# A nanobody against a helix-turn-helix protein

The starting design was a 125-residue nanobody that lay side-on against helices of its target, a helix-turn-helix domain-containing protein from Gammaproteobacteria. CDR2 and the neighbouring framework made most of the contact. All structures and binding outcomes described here came from a predictive model and were not measured.

Target sequence: MAKAKEHGVKFGRPTKRTDEIDLEIYNKRKEGVPIGQLAKDYDLGSATIYRILNDVFEKVSTEATKLSLG

Starting nanobody: QVQLVESGGGSVQAGGSLRLSCAASGSISSFLGMGWFRQAPGKEREGVAALSLDTIELYYANSVKGRFTVSLDNAKNTVYLQMNSLKPEDTALYYCAAERRPPRNLLSASEYAYWGQGTQVTVSA

This is the structural model for those sequences.
């Protein structure tokens, strides 16, 4: 996706998503901020919010499992 | 419509480890709850570990906390249960379950509409 992107950083238009923003959304959700409020605050659709949460959770849960295998 | 298939079960000595896999035939991102349950002979099915993609929380039964962890692989549409420090009392048929609606109690079997067939885990002393 980048992409919403073709040259540069998806590329000729501003994007509201970075790894840092995705993690911020994830942490706010864990603190109890409603999905609808996150969608409003970040100017994203609710489905996109859920996709972000899933993606970050995959990374976090994979890392936790790797540490538990030690 | 949606199929869940567990694998990775087997026999292991106490103290050992196993990783269970639950492969979904559709995208797991369409679910807001996913969980692992187990049933030993003569007992009711009990929740073991679960995750909410609605509240972004992991829940574990007290008997498995610190020993079991849940993770996702979205590209493979798979949920994993890593089971470490296994004990004979962990012996059971393990099931994967999923639900599209926000679950109210992630460790309650009645919250889940989609179920796998189960994979046997046997832990010998």

Residues are numbered sequentially along each chain, without an antibody numbering scheme. In CDR2, binder D54 formed a salt bridge with target R29 and hydrogen-bonded to target Y50, while binder I56 rested against target Y26, K30 and L53. Binder L51, L58 and framework L72 gathered around target F57. Further framework residues followed the target from N54 to L69.

Each round altered the reference, meaning the best design so far, and was judged against it.

## Round 1: I to N at position 28, L to S at position 53

Given I to N at position 28 and L to S at position 53, the model expected diminished binding. Binder I28, in CDR1, had only grazed target N54, whereas binder L53, in CDR2, had packed against it. Both replacements traded hydrocarbon for a polar group, and the variant had no reliable pose. Their effects could not be separated.

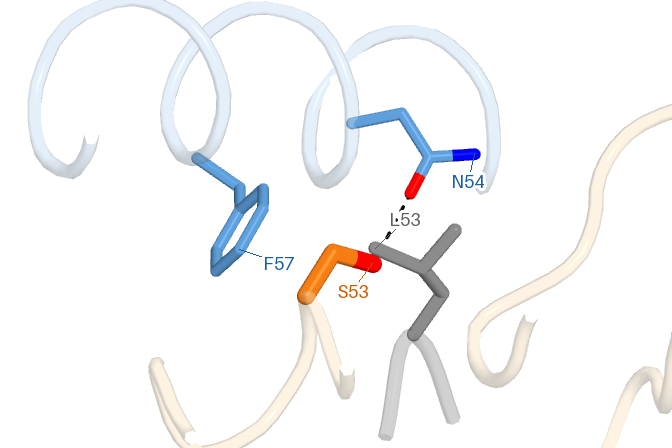
L to S at binder position 53 beside target N54 and F57, with the old side chain gray, the new one orange and target residues blue. In every panel, a dashed line is a polar contact in that particular model; the text follows the consensus of the predictions, so the two can differ.

## Round 2: L to D at position 53

Changing L to D at position 53 weakened predicted binding. The model could no longer place the binder with confidence. Aspartate is branched like leucine but shorter and charged, so it may have been costly to bury where leucine had covered target N54.

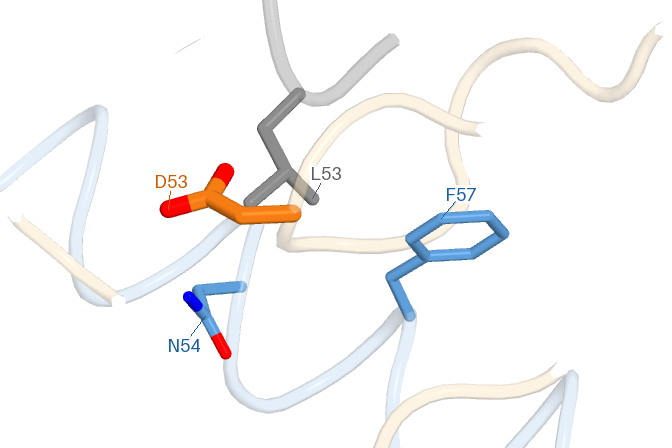
L to D at position 53, laid onto the reference pose near target N54 and F57.

## Round 3: L to I at position 51, T to S at position 55

The computed verdict on L to I at position 51 with T to S at position 55 was worse binding. In CDR2, L51 had leaned on target F57, and T55 had brushed target R29 and K30. Moving a branch and removing a methyl group are modest changes, yet together they left the pose uncertain.

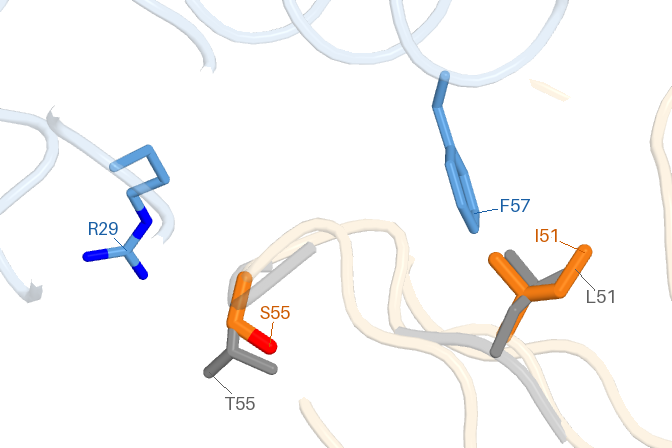
L to I at position 51 and T to S at position 55, overlaid on the reference pose with target R29 and F57.

## Round 4: L to G at position 53, D to V at position 54

With L to G at position 53 and D to V at position 54, predicted affinity went down. Glycine offered no side chain to set against target N54, and valine could neither pair with target R29 nor hydrogen-bond to target Y50. Either loss might explain why no dependable pose emerged.

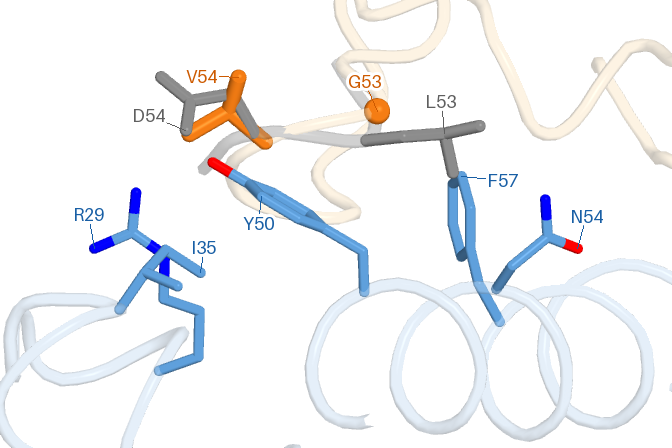
L to G at position 53 and D to V at position 54, laid onto the reference pose near target R29, Y50 and N54.

## Round 5: L to M at position 32, L to V at position 53

Given L to M at position 32 and L to V at position 53, binding was expected to decline. Binder L32, in CDR1, had rested on target Y50, and binder L53 on target N54. Both sites stayed hydrophobic, but the placement became uncertain, suggesting that shape mattered at one or both.

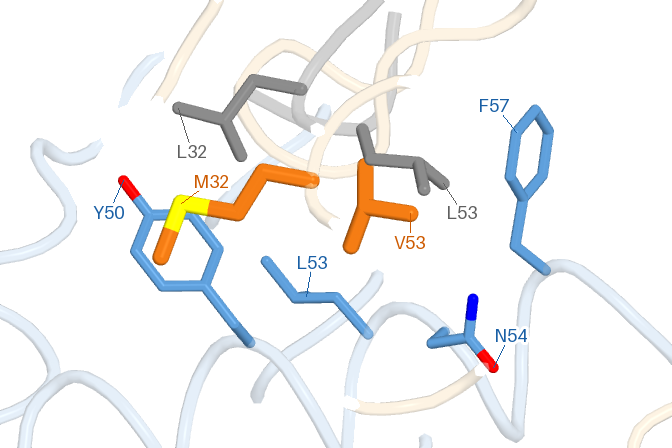
L to M at position 32 and L to V at position 53, with target Y50, L53, N54 and F57.

## Round 6: I to M at position 56

Replacing I with M at position 56 weakened modelled binding. Isoleucine had fitted against target Y26, K30 and L53, while the methionine variant found no convincing pose. A slender, flexible chain may have held this patch less firmly.

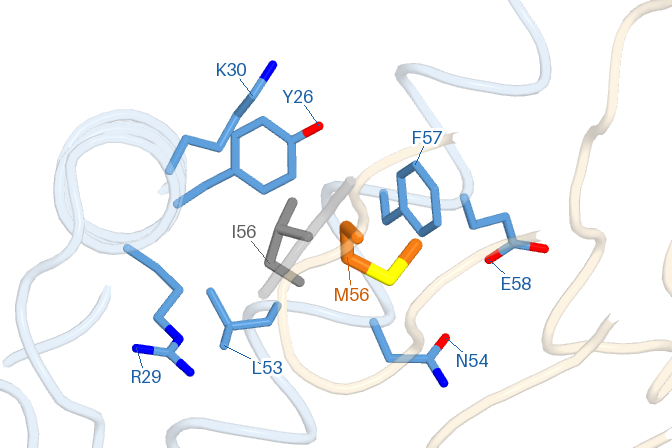
I to M at position 56, overlaid on the reference pose near target Y26, K30 and L53.

## Round 7: I to H at position 28

The verdict on I to H at position 28 was that predicted binding held about steady. Isoleucine had scarcely reached target N54, and histidine made no lasting contact, as might be expected at the rim of an interface. The change was not kept.

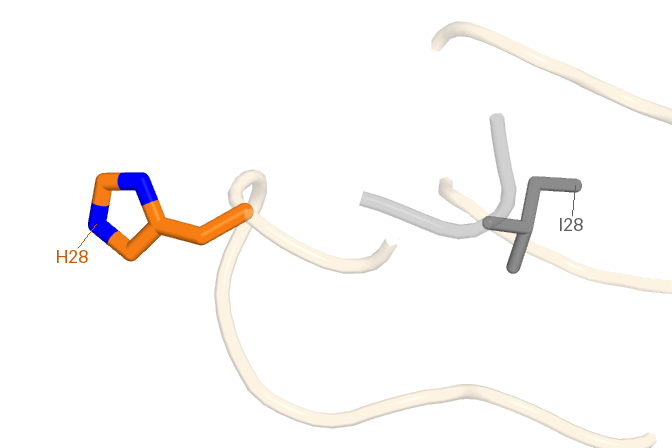
I to H at position 28, with the old binder laid onto the new pose and no target residue near enough to draw.

## Round 8: E to I at position 57, L to I at position 58

With E to I at position 57 and L to I at position 58, computed affinity fell. Binder E57 had made no persistent contact, but its CDR2 neighbour L58 had packed against target F57. The variant lacked a trustworthy pose. Branching nearer the backbone could have spoiled that packing, although the lost charge may also have mattered.

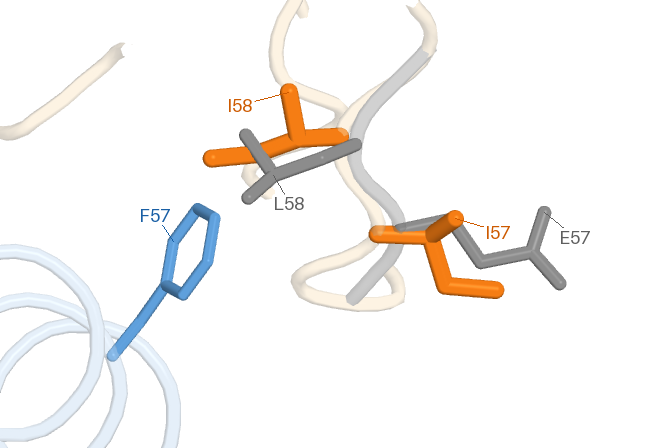
E to I at position 57 and L to I at position 58, laid onto the reference pose beside target F57.

## Round 9: S to Y at position 29

Given S to Y at position 29, the model anticipated poorer binding. This CDR1 serine had lain just within reach of target N54. With tyrosine the model settled on no clear arrangement, perhaps because the rigid ring was too large for the space.

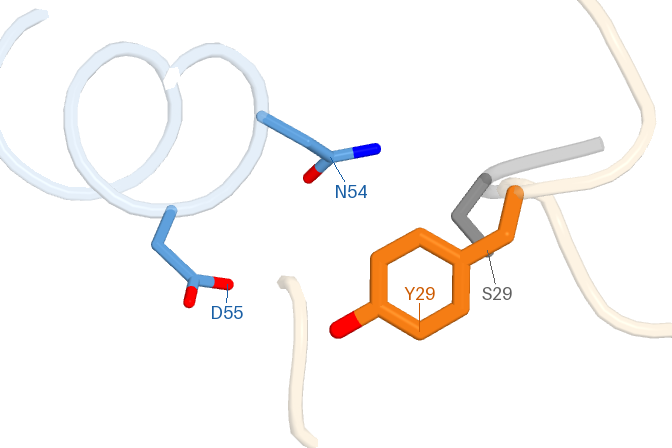
S to Y at position 29, overlaid on the reference pose near target N54 and D55.

## Round 10: L to F at position 58

Changing L to F at position 58 reduced predicted binding. Aromatic rings can pack well together, but exchanging the leucine on target F57 for a ring left the complex poorly defined. The site appeared to need a particular shape as well as a nonpolar surface.

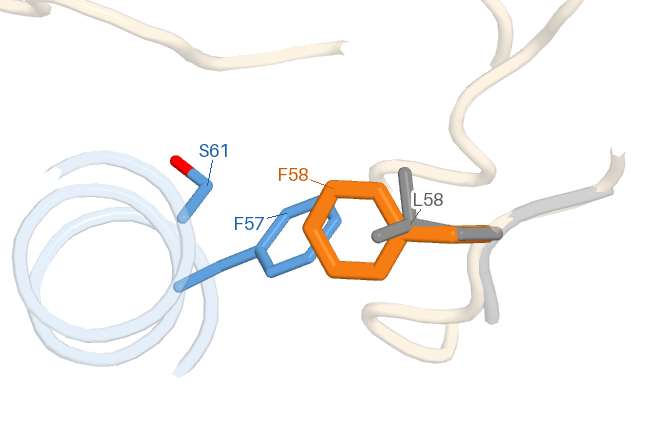
L to F at position 58, laid onto the reference pose with target F57 and S61.

## Round 11: I to Y at position 56

The computed verdict on I to Y at position 56 was improved binding. Tyrosine kept isoleucine's packing on target Y26 and L53, gave up K30, and reached N54 and F57, also hydrogen-bonding to N54. A broad ring with a polar tip plausibly suited this mixed surface better than isoleucine or methionine.

Elsewhere, binder N74 gained packing on target N54, and binder N84 a hydrogen bond to target S68. Binder L32 and D54 lost their contacts with target Y50, and binder L72 its packing on target E58. This variant became the reference.

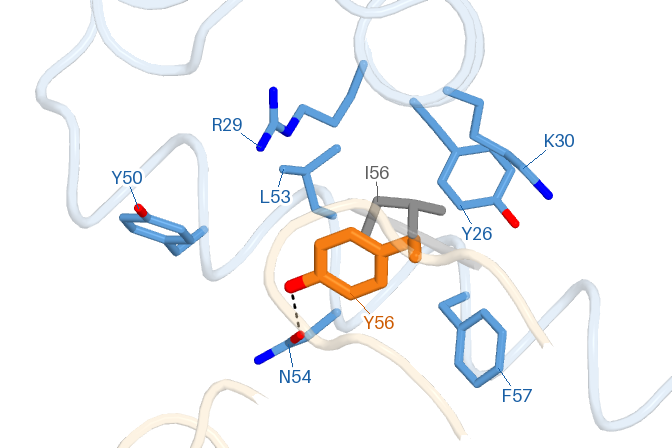
I to Y at position 56 among target Y26, K30, L53, N54 and F57.

## Round 12: D to Y at position 54, E to W at position 57

With D to Y at position 54 and E to W at position 57, predicted affinity dropped sharply. Binder D54 had been paired with target R29, and binder E57 had skirted target K30. The changes put bulky rings in place of acids beside a basic patch, and no credible pose remained. Lost charge pairing and crowding were both possible causes.

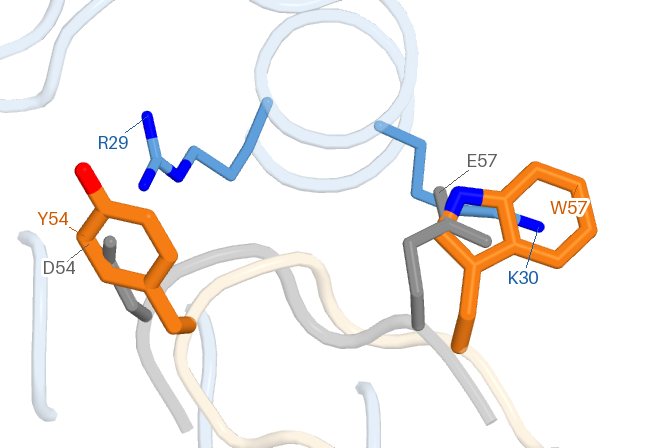
D to Y at position 54 and E to W at position 57, with target R29 and K30.

## Round 13: D to E at position 54

Given D to E at position 54, the model expected diminished binding. The backbone hydrogen bond to target R29 survived, but the salt bridge did not, and a new hydrogen bond from binder N74 to target D55 failed to compensate. The extra methylene probably carried the same charge out of position.

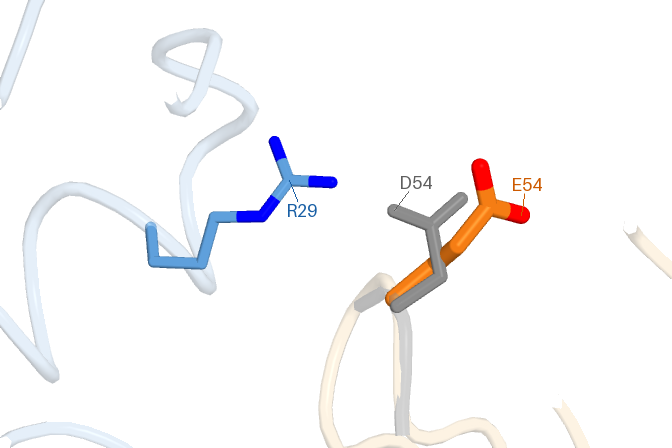
D to E at position 54 beside target R29.

## Round 14: L to N at position 58

Replacing L with N at position 58 weakened predicted binding. Asparagine only skimmed target F57 and S61. Binder L53 and Y56 picked up packing on target F57 and R29 respectively, but binder L72 came away from F57 and binder S71 from S61. Binder T69 also exchanged its hydrogen bond to target T65 for packing. A polar amide seemed a poor substitute for leucine against the ring.

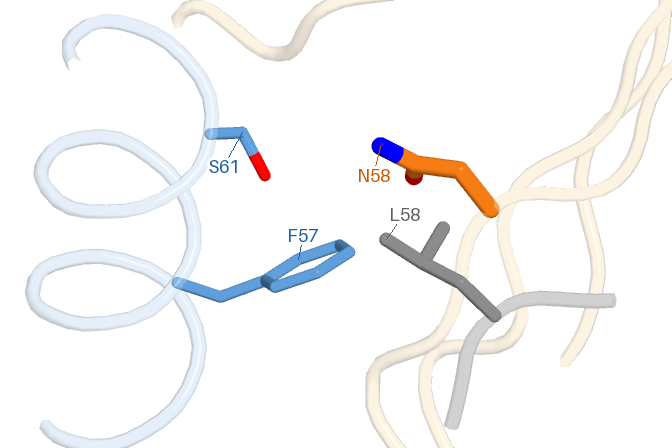
L to N at position 58, with target F57 and S61.

## Round 15: L to R at position 51, L to I at position 53

The modelled verdict on L to R at position 51 with L to I at position 53 was much worse binding. Binder L51 had packed on target F57, while binder L53 by now touched target Y50 and N54 only lightly. The variant could not be confidently positioned. A long, charged side chain in the hydrophobic cluster was the likelier cause, but it was never tested alone.

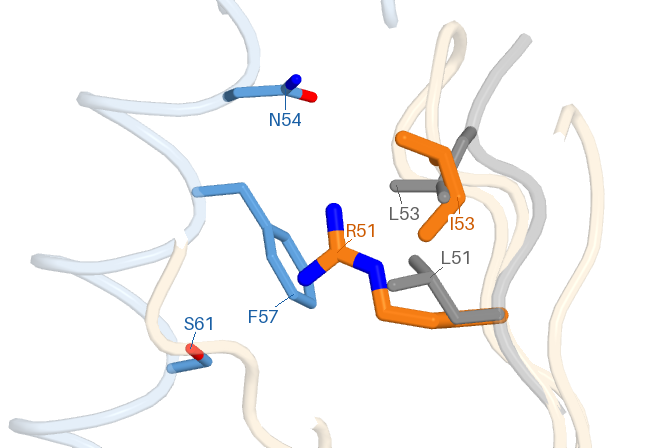
L to R at position 51 and L to I at position 53, laid onto the reference pose near target N54, F57 and S61.

## Round 16: S to L at position 29, E to N at position 111

With S to L at position 29 and E to N at position 111, predicted affinity rose greatly. Leucine packed against target N54, which serine had only grazed, perhaps filling a space that had not accommodated tyrosine. Position 111, in CDR3, made no steady contact before or after, but removing its charge may still have contributed.

Binder D54 regained its hydrogen bond to target Y50, and binder L72 its packing on target E58. Binder N74 traded packing on target N54 for a hydrogen bond, and binder Y56 left target Y26. Both changes entered the new reference.

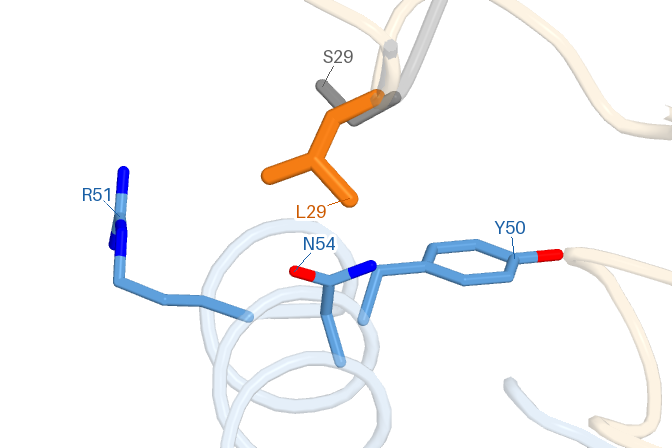
S to L at position 29, with target Y50, R51 and N54.

## Round 17: T to V at position 55

Given T to V at position 55, the model expected greatly diminished binding. Threonine had only brushed target R29 and K30, and valine still brushed K30. The hydrogen bonds from binder D54 to target Y50 and from binder N74 to target N54 disappeared. New contacts, including a salt bridge between binder E57 and target K30, did not make up for this. Since valine matches threonine in shape, the hydroxyl may have helped organize the loop.

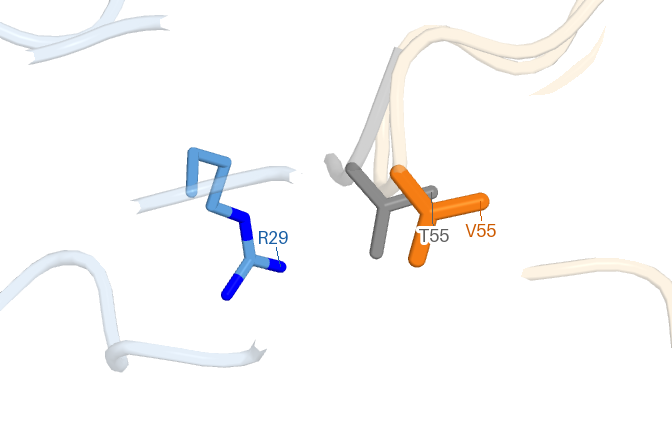
T to V at position 55 near target R29.

## Round 18: Y to P at position 56

Changing Y to P at position 56 severely weakened predicted binding. Proline packed on target Y26 and F57 and made a backbone hydrogen bond to target K30, but tyrosine's contacts with target L53 and N54 were gone. Binder N84 also lost a hydrogen bond to target S68. Proline probably lacked the necessary reach and may have constrained the loop.

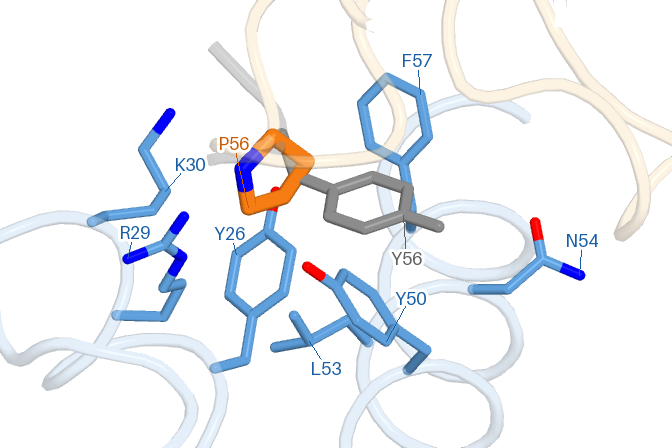
Y to P at position 56 among target Y26, K30, L53, N54 and F57.

## What the predictions favored

The best design came from round 16 and carried S to L at position 29, I to Y at position 56 and E to N at position 111. It was predicted to bind far better than the start, with moderate confidence in its interface.

Final nanobody: QVQLVESGGGSVQAGGSLRLSCAASGSILSFLGMGWFRQAPGKEREGVAALSLDTYELYYANSVKGRFTVSLDNAKNTVYLQMNSLKPEDTALYYCAAERRPPRNLLSASNYAYWGQGTQVTVSA

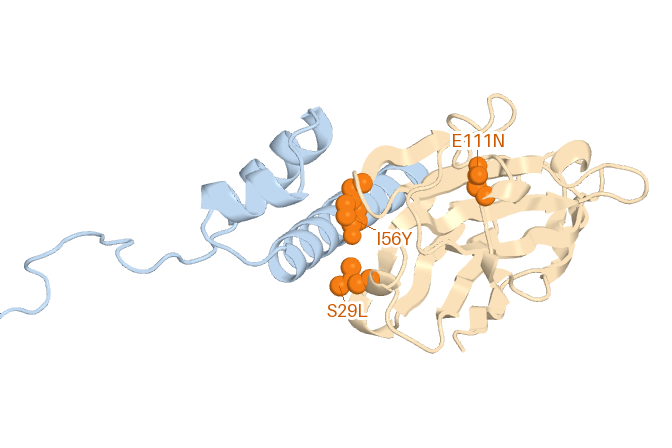
The final complex, with the target pale blue, the binder pale orange and the side chains that differ from the start as orange spheres.

The predictions favored a close fit around target N54 and F57. Binder position 56 did best with tyrosine, which packed against both and hydrogen-bonded to N54. Leucines at binder positions 51, 58 and 72 surrounded F57. Leucine at position 29 covered N54, though its benefit was seen only together with N111. Target R29 was best met by the short acid D54, with threonine beside it at binder position 55.

The framework supplied the rest: binder N74 hydrogen-bonded to target N54 and E58, S71 and L72 met target S61, Q82 lay on target T65 and L69, and N84 bonded to target S68. These positions were never varied, nor was binder D73, whose charge sat close to the like charge of target E58.

The predictions argued against methionine or proline at binder position 56, tyrosine at 29, a longer acid at 54, valine at 55, and phenylalanine or asparagine at 58. Every variant that replaced leucine at binder position 51 or 53 also fared worse, though mostly alongside a second change. Around these target helices, the model favored side chains that matched in length and shape as well as in chemistry.